# Mutational analysis of a nanobody designed against Cmr5

The target is Cmr5 from *Acidilobus*, a protein associated with type III-B CRISPR systems. The binding site combines an exposed helical face with neighbouring loops.

Target sequence: MSYEVLGGIIDVLISHINSLERSEKRIKDTESPSAIASIMLYKSWKASLLKITAKAKETYEEAKRGNKLAASIDSCALADMVNNVLISSNPEDPVFMELRPVLTYLKDIALASCSPDLQPTIQP

Starting nanobody (VHH): QLQLVESGGGLVQAGGSLRLSCTASGSNYDMGWFRQGPGKEREFVAYIFADSGIIYYADSVKGRFTISRDNAKNTLYLQMNSLKSEDTAVYYCAADRNSSSSSGVWGKGTRVTVSS

All structures and binding outcomes here are computed predictions, with no measurements behind them. Residues are numbered sequentially along each chain, not by an antibody scheme.

In the starting model, binder F34, Y47, A94, D96 and W106 gather around target P33. Binder F44 lies against target A37 and M40, binder Y56 against target L41, and binder I54 against target D93. Each design mutates the current lead, the best-ranked sequence so far.

## 1. D96→E

The D96→E variant's affinity is estimated to be lower than the starting nanobody's. Binder D96 rests against target P33 and hydrogen-bonds to target S32 and S34, including the S34 backbone. The variant cannot be placed reliably, perhaps because glutamate's extra methylene pushes the carboxylate out of register. Aspartate stays.

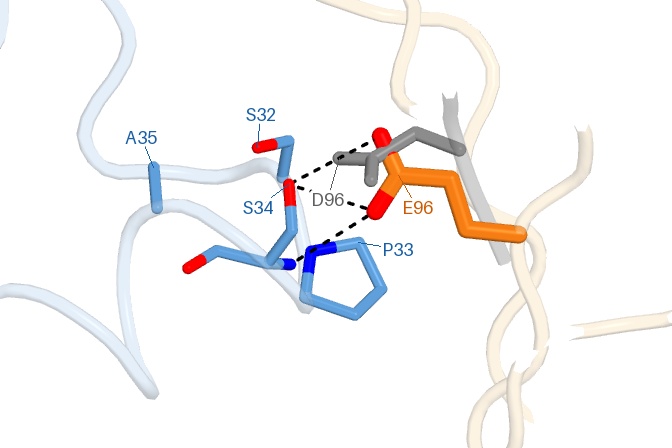
D96→E beside target S32–A35, with the old side chain gray, the new one orange and target residues blue. Each close-up shows one of several predicted models, with close polar atoms joined by dashes; some don't hold up in repeat predictions, and the text doesn't count them.

## 2. F49→W

The modeled complex suggests that F49→W tightens binding. Phenylalanine only grazes target S34, A37 and S38, whereas tryptophan packs against A37, and binder Y56 gains a hydrogen bond to the target M40 backbone. The larger ring plausibly fills space above the small alanine. This design becomes the current lead.

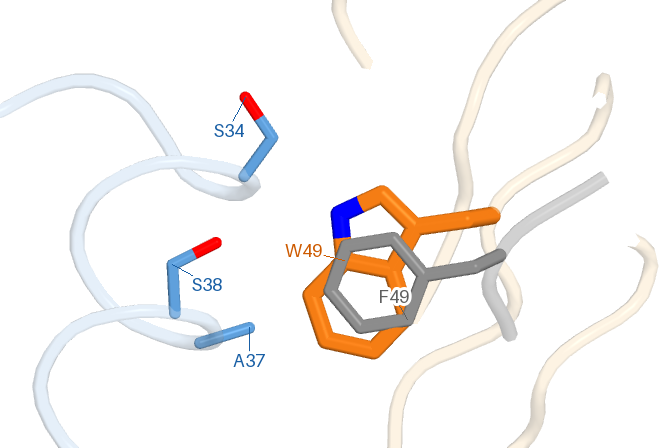
F49→W beside target S34, A37 and S38.

## 3. D96→E

With W49 present, D96→E again behaves as a weaker binder in prediction. Aspartate's hydrogen bonds to target S32 and S34 give way to an uncertain pose, and the mutation is dropped.

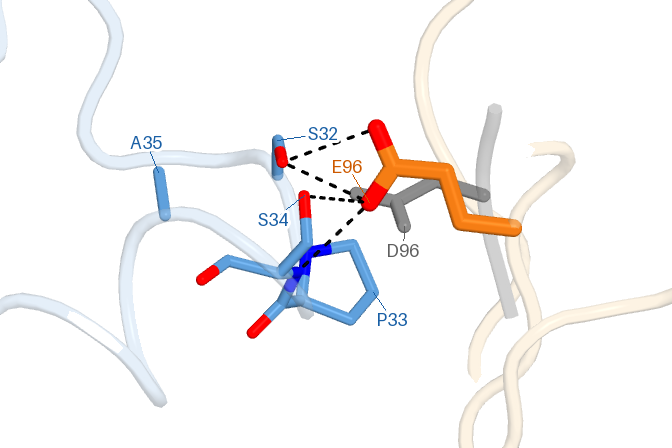
D96→E near target S32–A35.

## 4. Y47→L

Set against the current lead, Y47→L is predicted to bind far worse. Tyrosine covers target P33, S34 and A37 and hydrogen-bonds to the S34 backbone. Leucine offers neither a flat ring nor a polar group, which may explain why no dependable pose emerges.

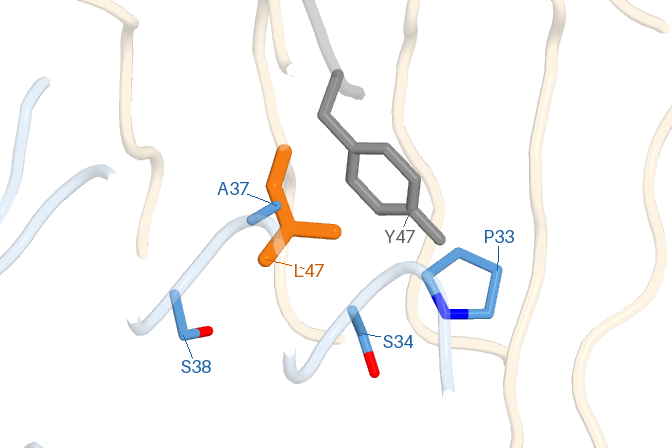
Y47→L beside target P33, S34, A37 and S38.

## 5. Y47→H/I55→Q

The estimated affinity of Y47→H/I55→Q is close to that of the current lead, which is retained. Histidine keeps the packing on target S34 and A37 but loses P33 and the hydrogen bond. Binder position 55 only skims target N90 with either residue. A ring at 47 may therefore matter more than the hydroxyl, although the pairing limits this inference.

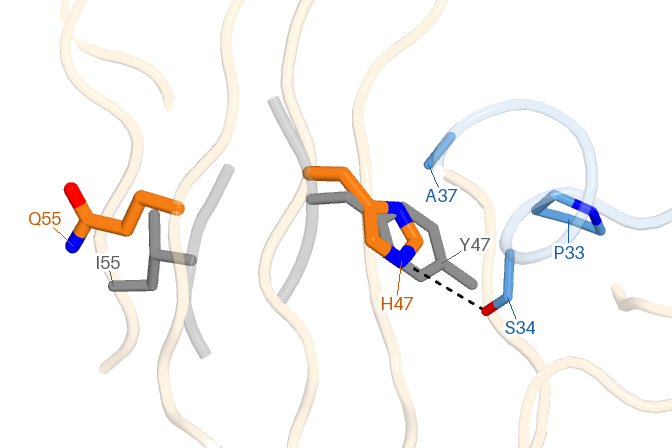
Y47→H/I55→Q with target P33, S34 and A37.

## 6. W49→F/A50→W

Modeling suggests that W49→F/A50→W loosens binding. The ring at binder position 49 now meets target S34 instead of A37, while position 50 makes no consistent contact before or after. Reversing the earlier gain could account for the loss, but A50→W is not tested alone.

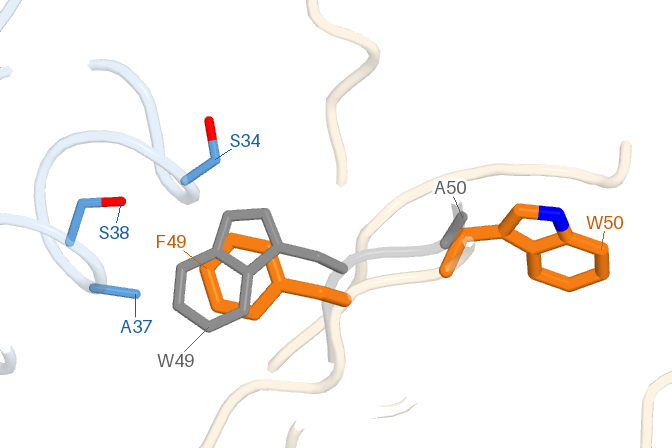
W49→F/A50→W with target S34, A37 and S38.

## 7. D96→E/S99→G

D96→E/S99→G behaves as a poorer binder in the calculations, with no reliable placement. Binder S99 has no lasting target contact to lose, whereas D96 bonds to target S32 and S34. The result resembles that of D96→E alone, leaving glycine's effect unclear.

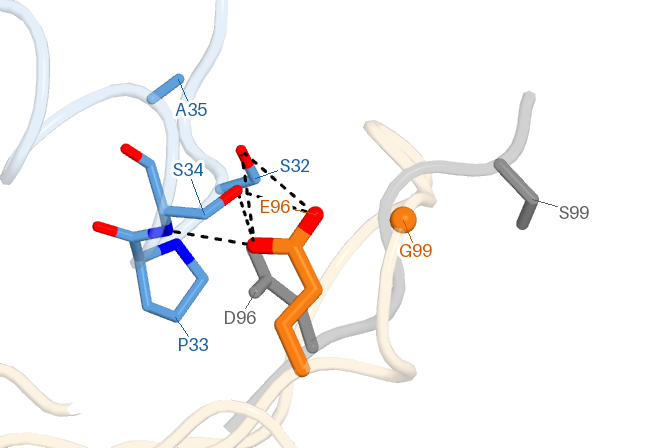
D96→E/S99→G with target S32–A35.

## 8. I54→A/Y56→D

Compared with the current lead, I54→A/Y56→D has far worse predicted binding. In the lead, binder I54 touches target P94, while binder Y56 packs against target M40 and L41 and bonds to the M40 backbone. The variant's pose is unresolved. Shrinking both side chains and placing a charge beside nonpolar residues are plausible costs that cannot be separated here.

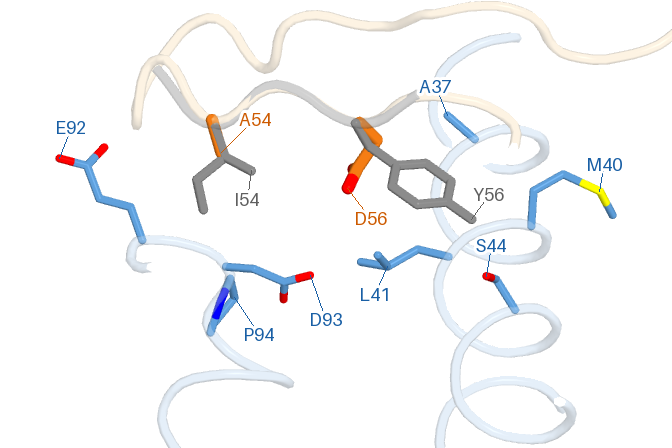
I54→A/Y56→D laid onto the earlier design's pose, with target M40, L41, D93 and P94 among the residues drawn.

## 9. Y47→R

The Y47→R variant's affinity is estimated to be lower than the current lead's, and its geometry is uncertain. Flexible, charged arginine is probably a poor substitute for a ring lying across target P33, S34 and A37.

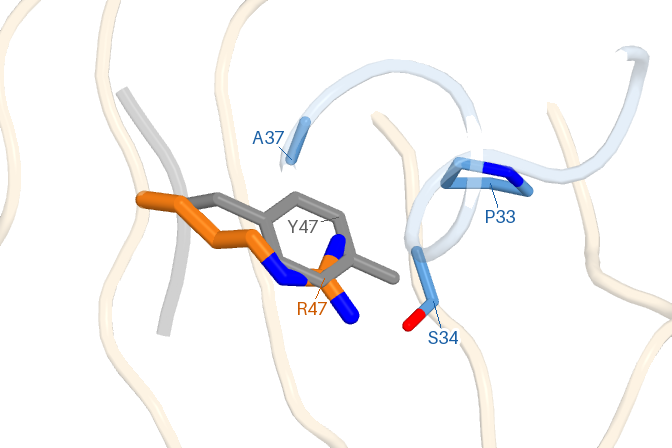
Y47→R beside target P33, S34 and A37.

## 10. W49→S

The model suggests that W49→S greatly loosens binding, and it yields no trustworthy pose. Serine is presumably too short to replace tryptophan's packing against target A37, consistent with a need for bulk here.

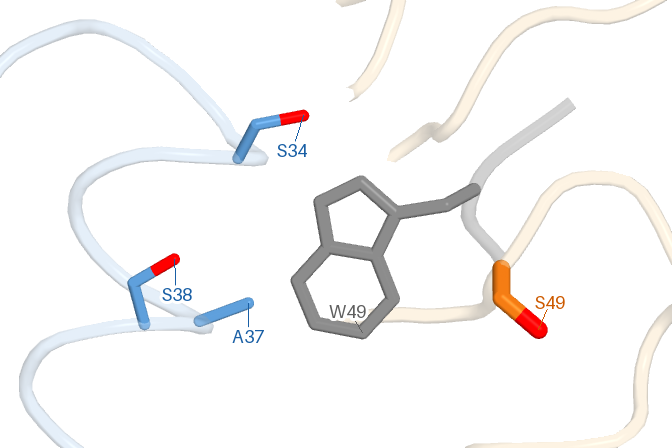
W49→S beside target S34, A37 and S38.

## 11. S103→F

S103→F behaves as a compromised binder in prediction. Serine only brushes target D29, E31, S32 and P33, and the variant cannot be confidently positioned. These faint contacts do not explain the loss, though a bulky ring might crowd this largely polar edge.

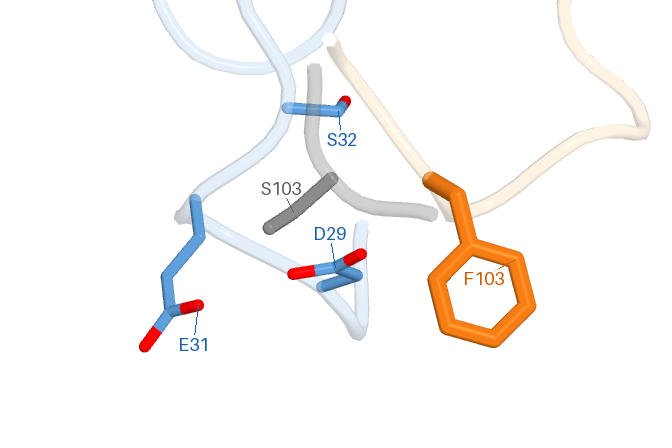
S103→F beside target D29, E31 and S32.

## 12. I54→R

Against the current lead, I54→R is predicted to bind far better. Arginine keeps isoleucine's contact with target P94 and also reaches M97. Binder I55 now packs against target E92 and forms a backbone-to-backbone hydrogen bond with it, while binder Y57 meets target N90. No salt bridge appears for the arginine, so reach may matter more than charge. This design becomes the current lead.

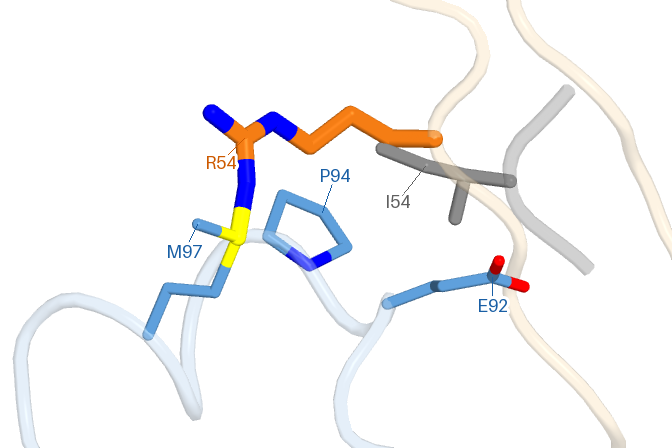
I54→R beside target E92, P94 and M97.

## 13. W49→Y/D96→N

The estimated affinity of W49→Y/D96→N is far below the current lead's, with no settled pose. Tyrosine offers target A37 a smaller ring, and asparagine removes the charge from the group bonding to target S32 and S34. Either or both could be responsible.

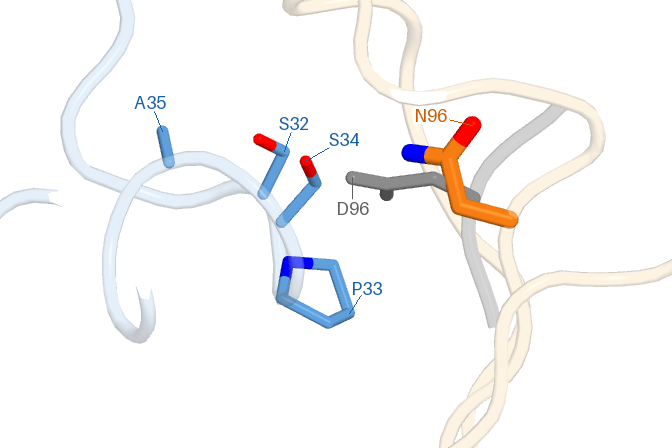
D96→N beside target S32–A35.

## 14. R54→V/G104→I

Modeling suggests that R54→V/G104→I sharply weakens binding and leaves the complex ill-defined. Valine probably cannot span target P94 and M97 as arginine does, and isoleucine adds bulk where glycine just grazes target P33. Neither effect is isolated.

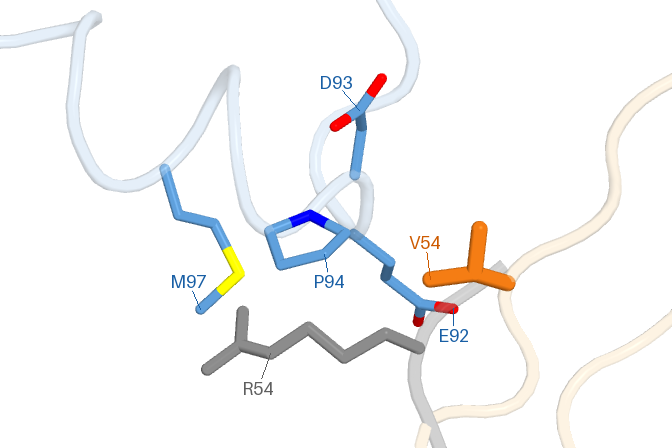
R54→V beside target E92, D93, P94 and M97.

## 15. R54→F/D96→E

R54→F/D96→E behaves as an improved binder in prediction and becomes the current lead. Phenylalanine gives up target M97 but spreads across L41, N90, E92, D93 and P94. Glutamate keeps the hydrogen bonds to target S32 and the S34 backbone but loses the one to the S34 side chain, which binder D30 and Y47 now engage. The contacts gained by binder I55 and Y57 in design 12 disappear.

Since D96→E alone is unfavorable in earlier leads, the broad aromatic packing may offset its cost or shift the interface to accommodate it. Without R54→F alone, the gain belongs to the pair.

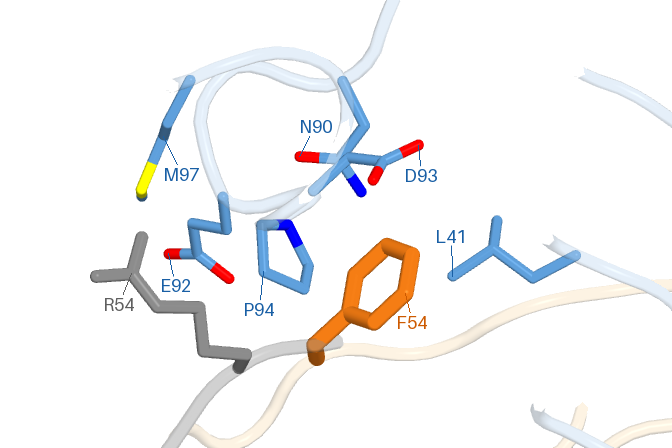
R54→F beside target L41, N90, E92, D93, P94 and M97.

## 16. I55→K

Compared with the current lead, I55→K has equivalent predicted binding and is not kept. Both side chains merely skim target N90, so the added charge apparently finds no partner.

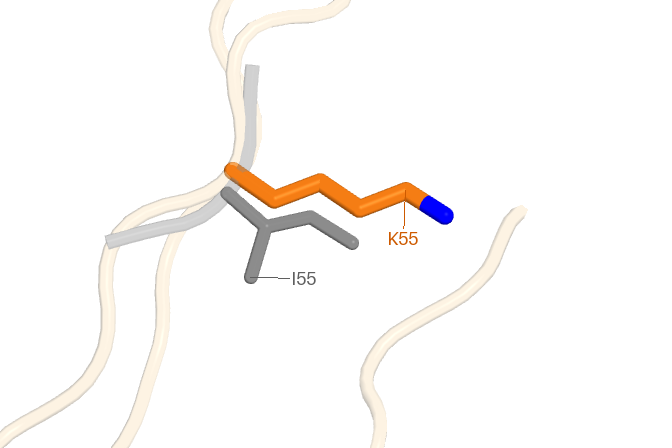
I55→K, with no target residue close enough to draw.

## 17. W49→T/I55→H

The affinity of W49→T/I55→H is estimated to be far lower than the current lead's, and its pose is unreliable. Binder position 55 has little contact with target N90 and tolerates lysine, so losing tryptophan's packing on target A37 is the likelier cause, though unproven.

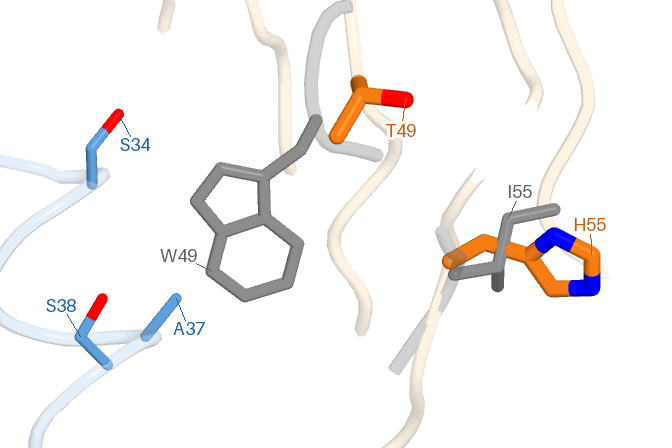
W49→T/I55→H laid onto the earlier design's pose, with target S34, A37 and S38.

## 18. S52→T

The modeled complex suggests that S52→T leaves binding essentially unchanged. Both residues make only glancing contact with target E92, giving the extra methyl little to do. Serine stays.

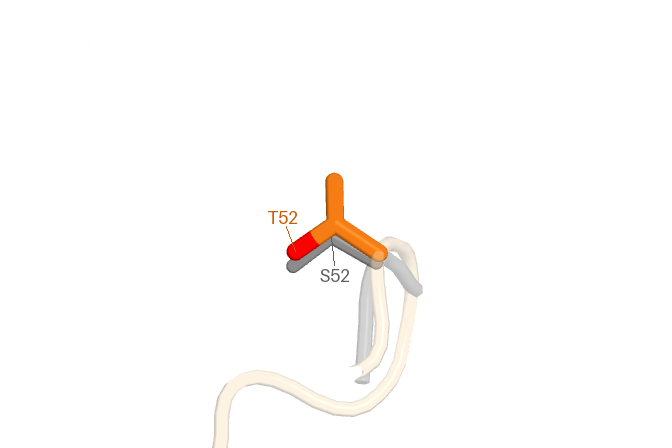
S52→T, with no target residue near enough to show.

## 19. A95→G

A95→G behaves much like the current lead in prediction and is not adopted. Contact with target P33 is marginal with or without the methyl group.

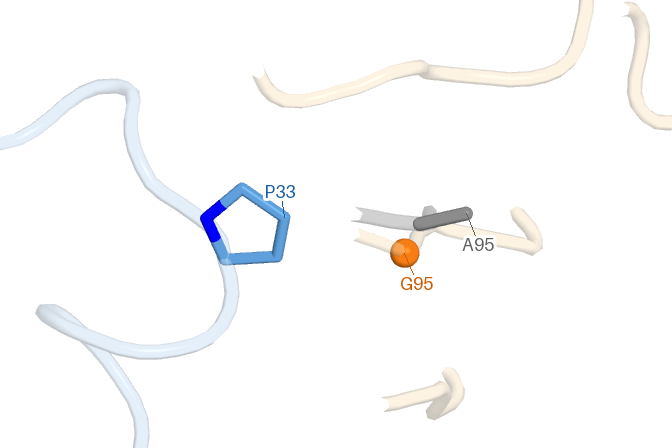
A95→G beside target P33.

## What the predictions favor

Design 15 is the best overall, carrying F49→W/I54→F/D96→E. Its predicted binding is far better than the starting nanobody's, with moderate confidence in the interface.

Final sequence: QLQLVESGGGLVQAGGSLRLSCTASGSNYDMGWFRQGPGKEREFVAYIWADSGFIYYADSVKGRFTISRDNAKNTLYLQMNSLKSEDTAVYYCAAERNSSSSSGVWGKGTRVTVSS

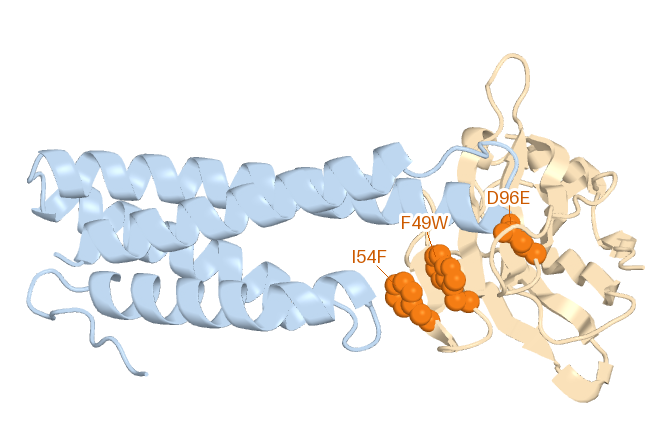
The final complex, with the target pale blue, the binder pale orange and side chains that differ from the start as orange spheres.

The predictions favor aromatic cover along the target helix: a ring at binder position 47 over target S34 and A37, and tryptophan at binder position 49 against A37. Binder Y56 extends this cover to target M40 and L41. Binder F34, F44, A94 and W106 add packing, and binder R42 forms a salt bridge with target E31, but these five are untested by mutation.

Binder position 54 favors a large side chain that reaches the region around target P94, either arginine or, alongside E96, phenylalanine. Binder position 96 appears to suit a carboxylate facing target S32 and S34, with glutamate favored only in combination with F54.

The substitutions tried singly at binder positions 52, 55 and 95 make little difference. The predictions disfavor smaller residues at 49, leucine or arginine at 47, phenylalanine at 103, and the paired mutations that cut 54 down to alanine or valine.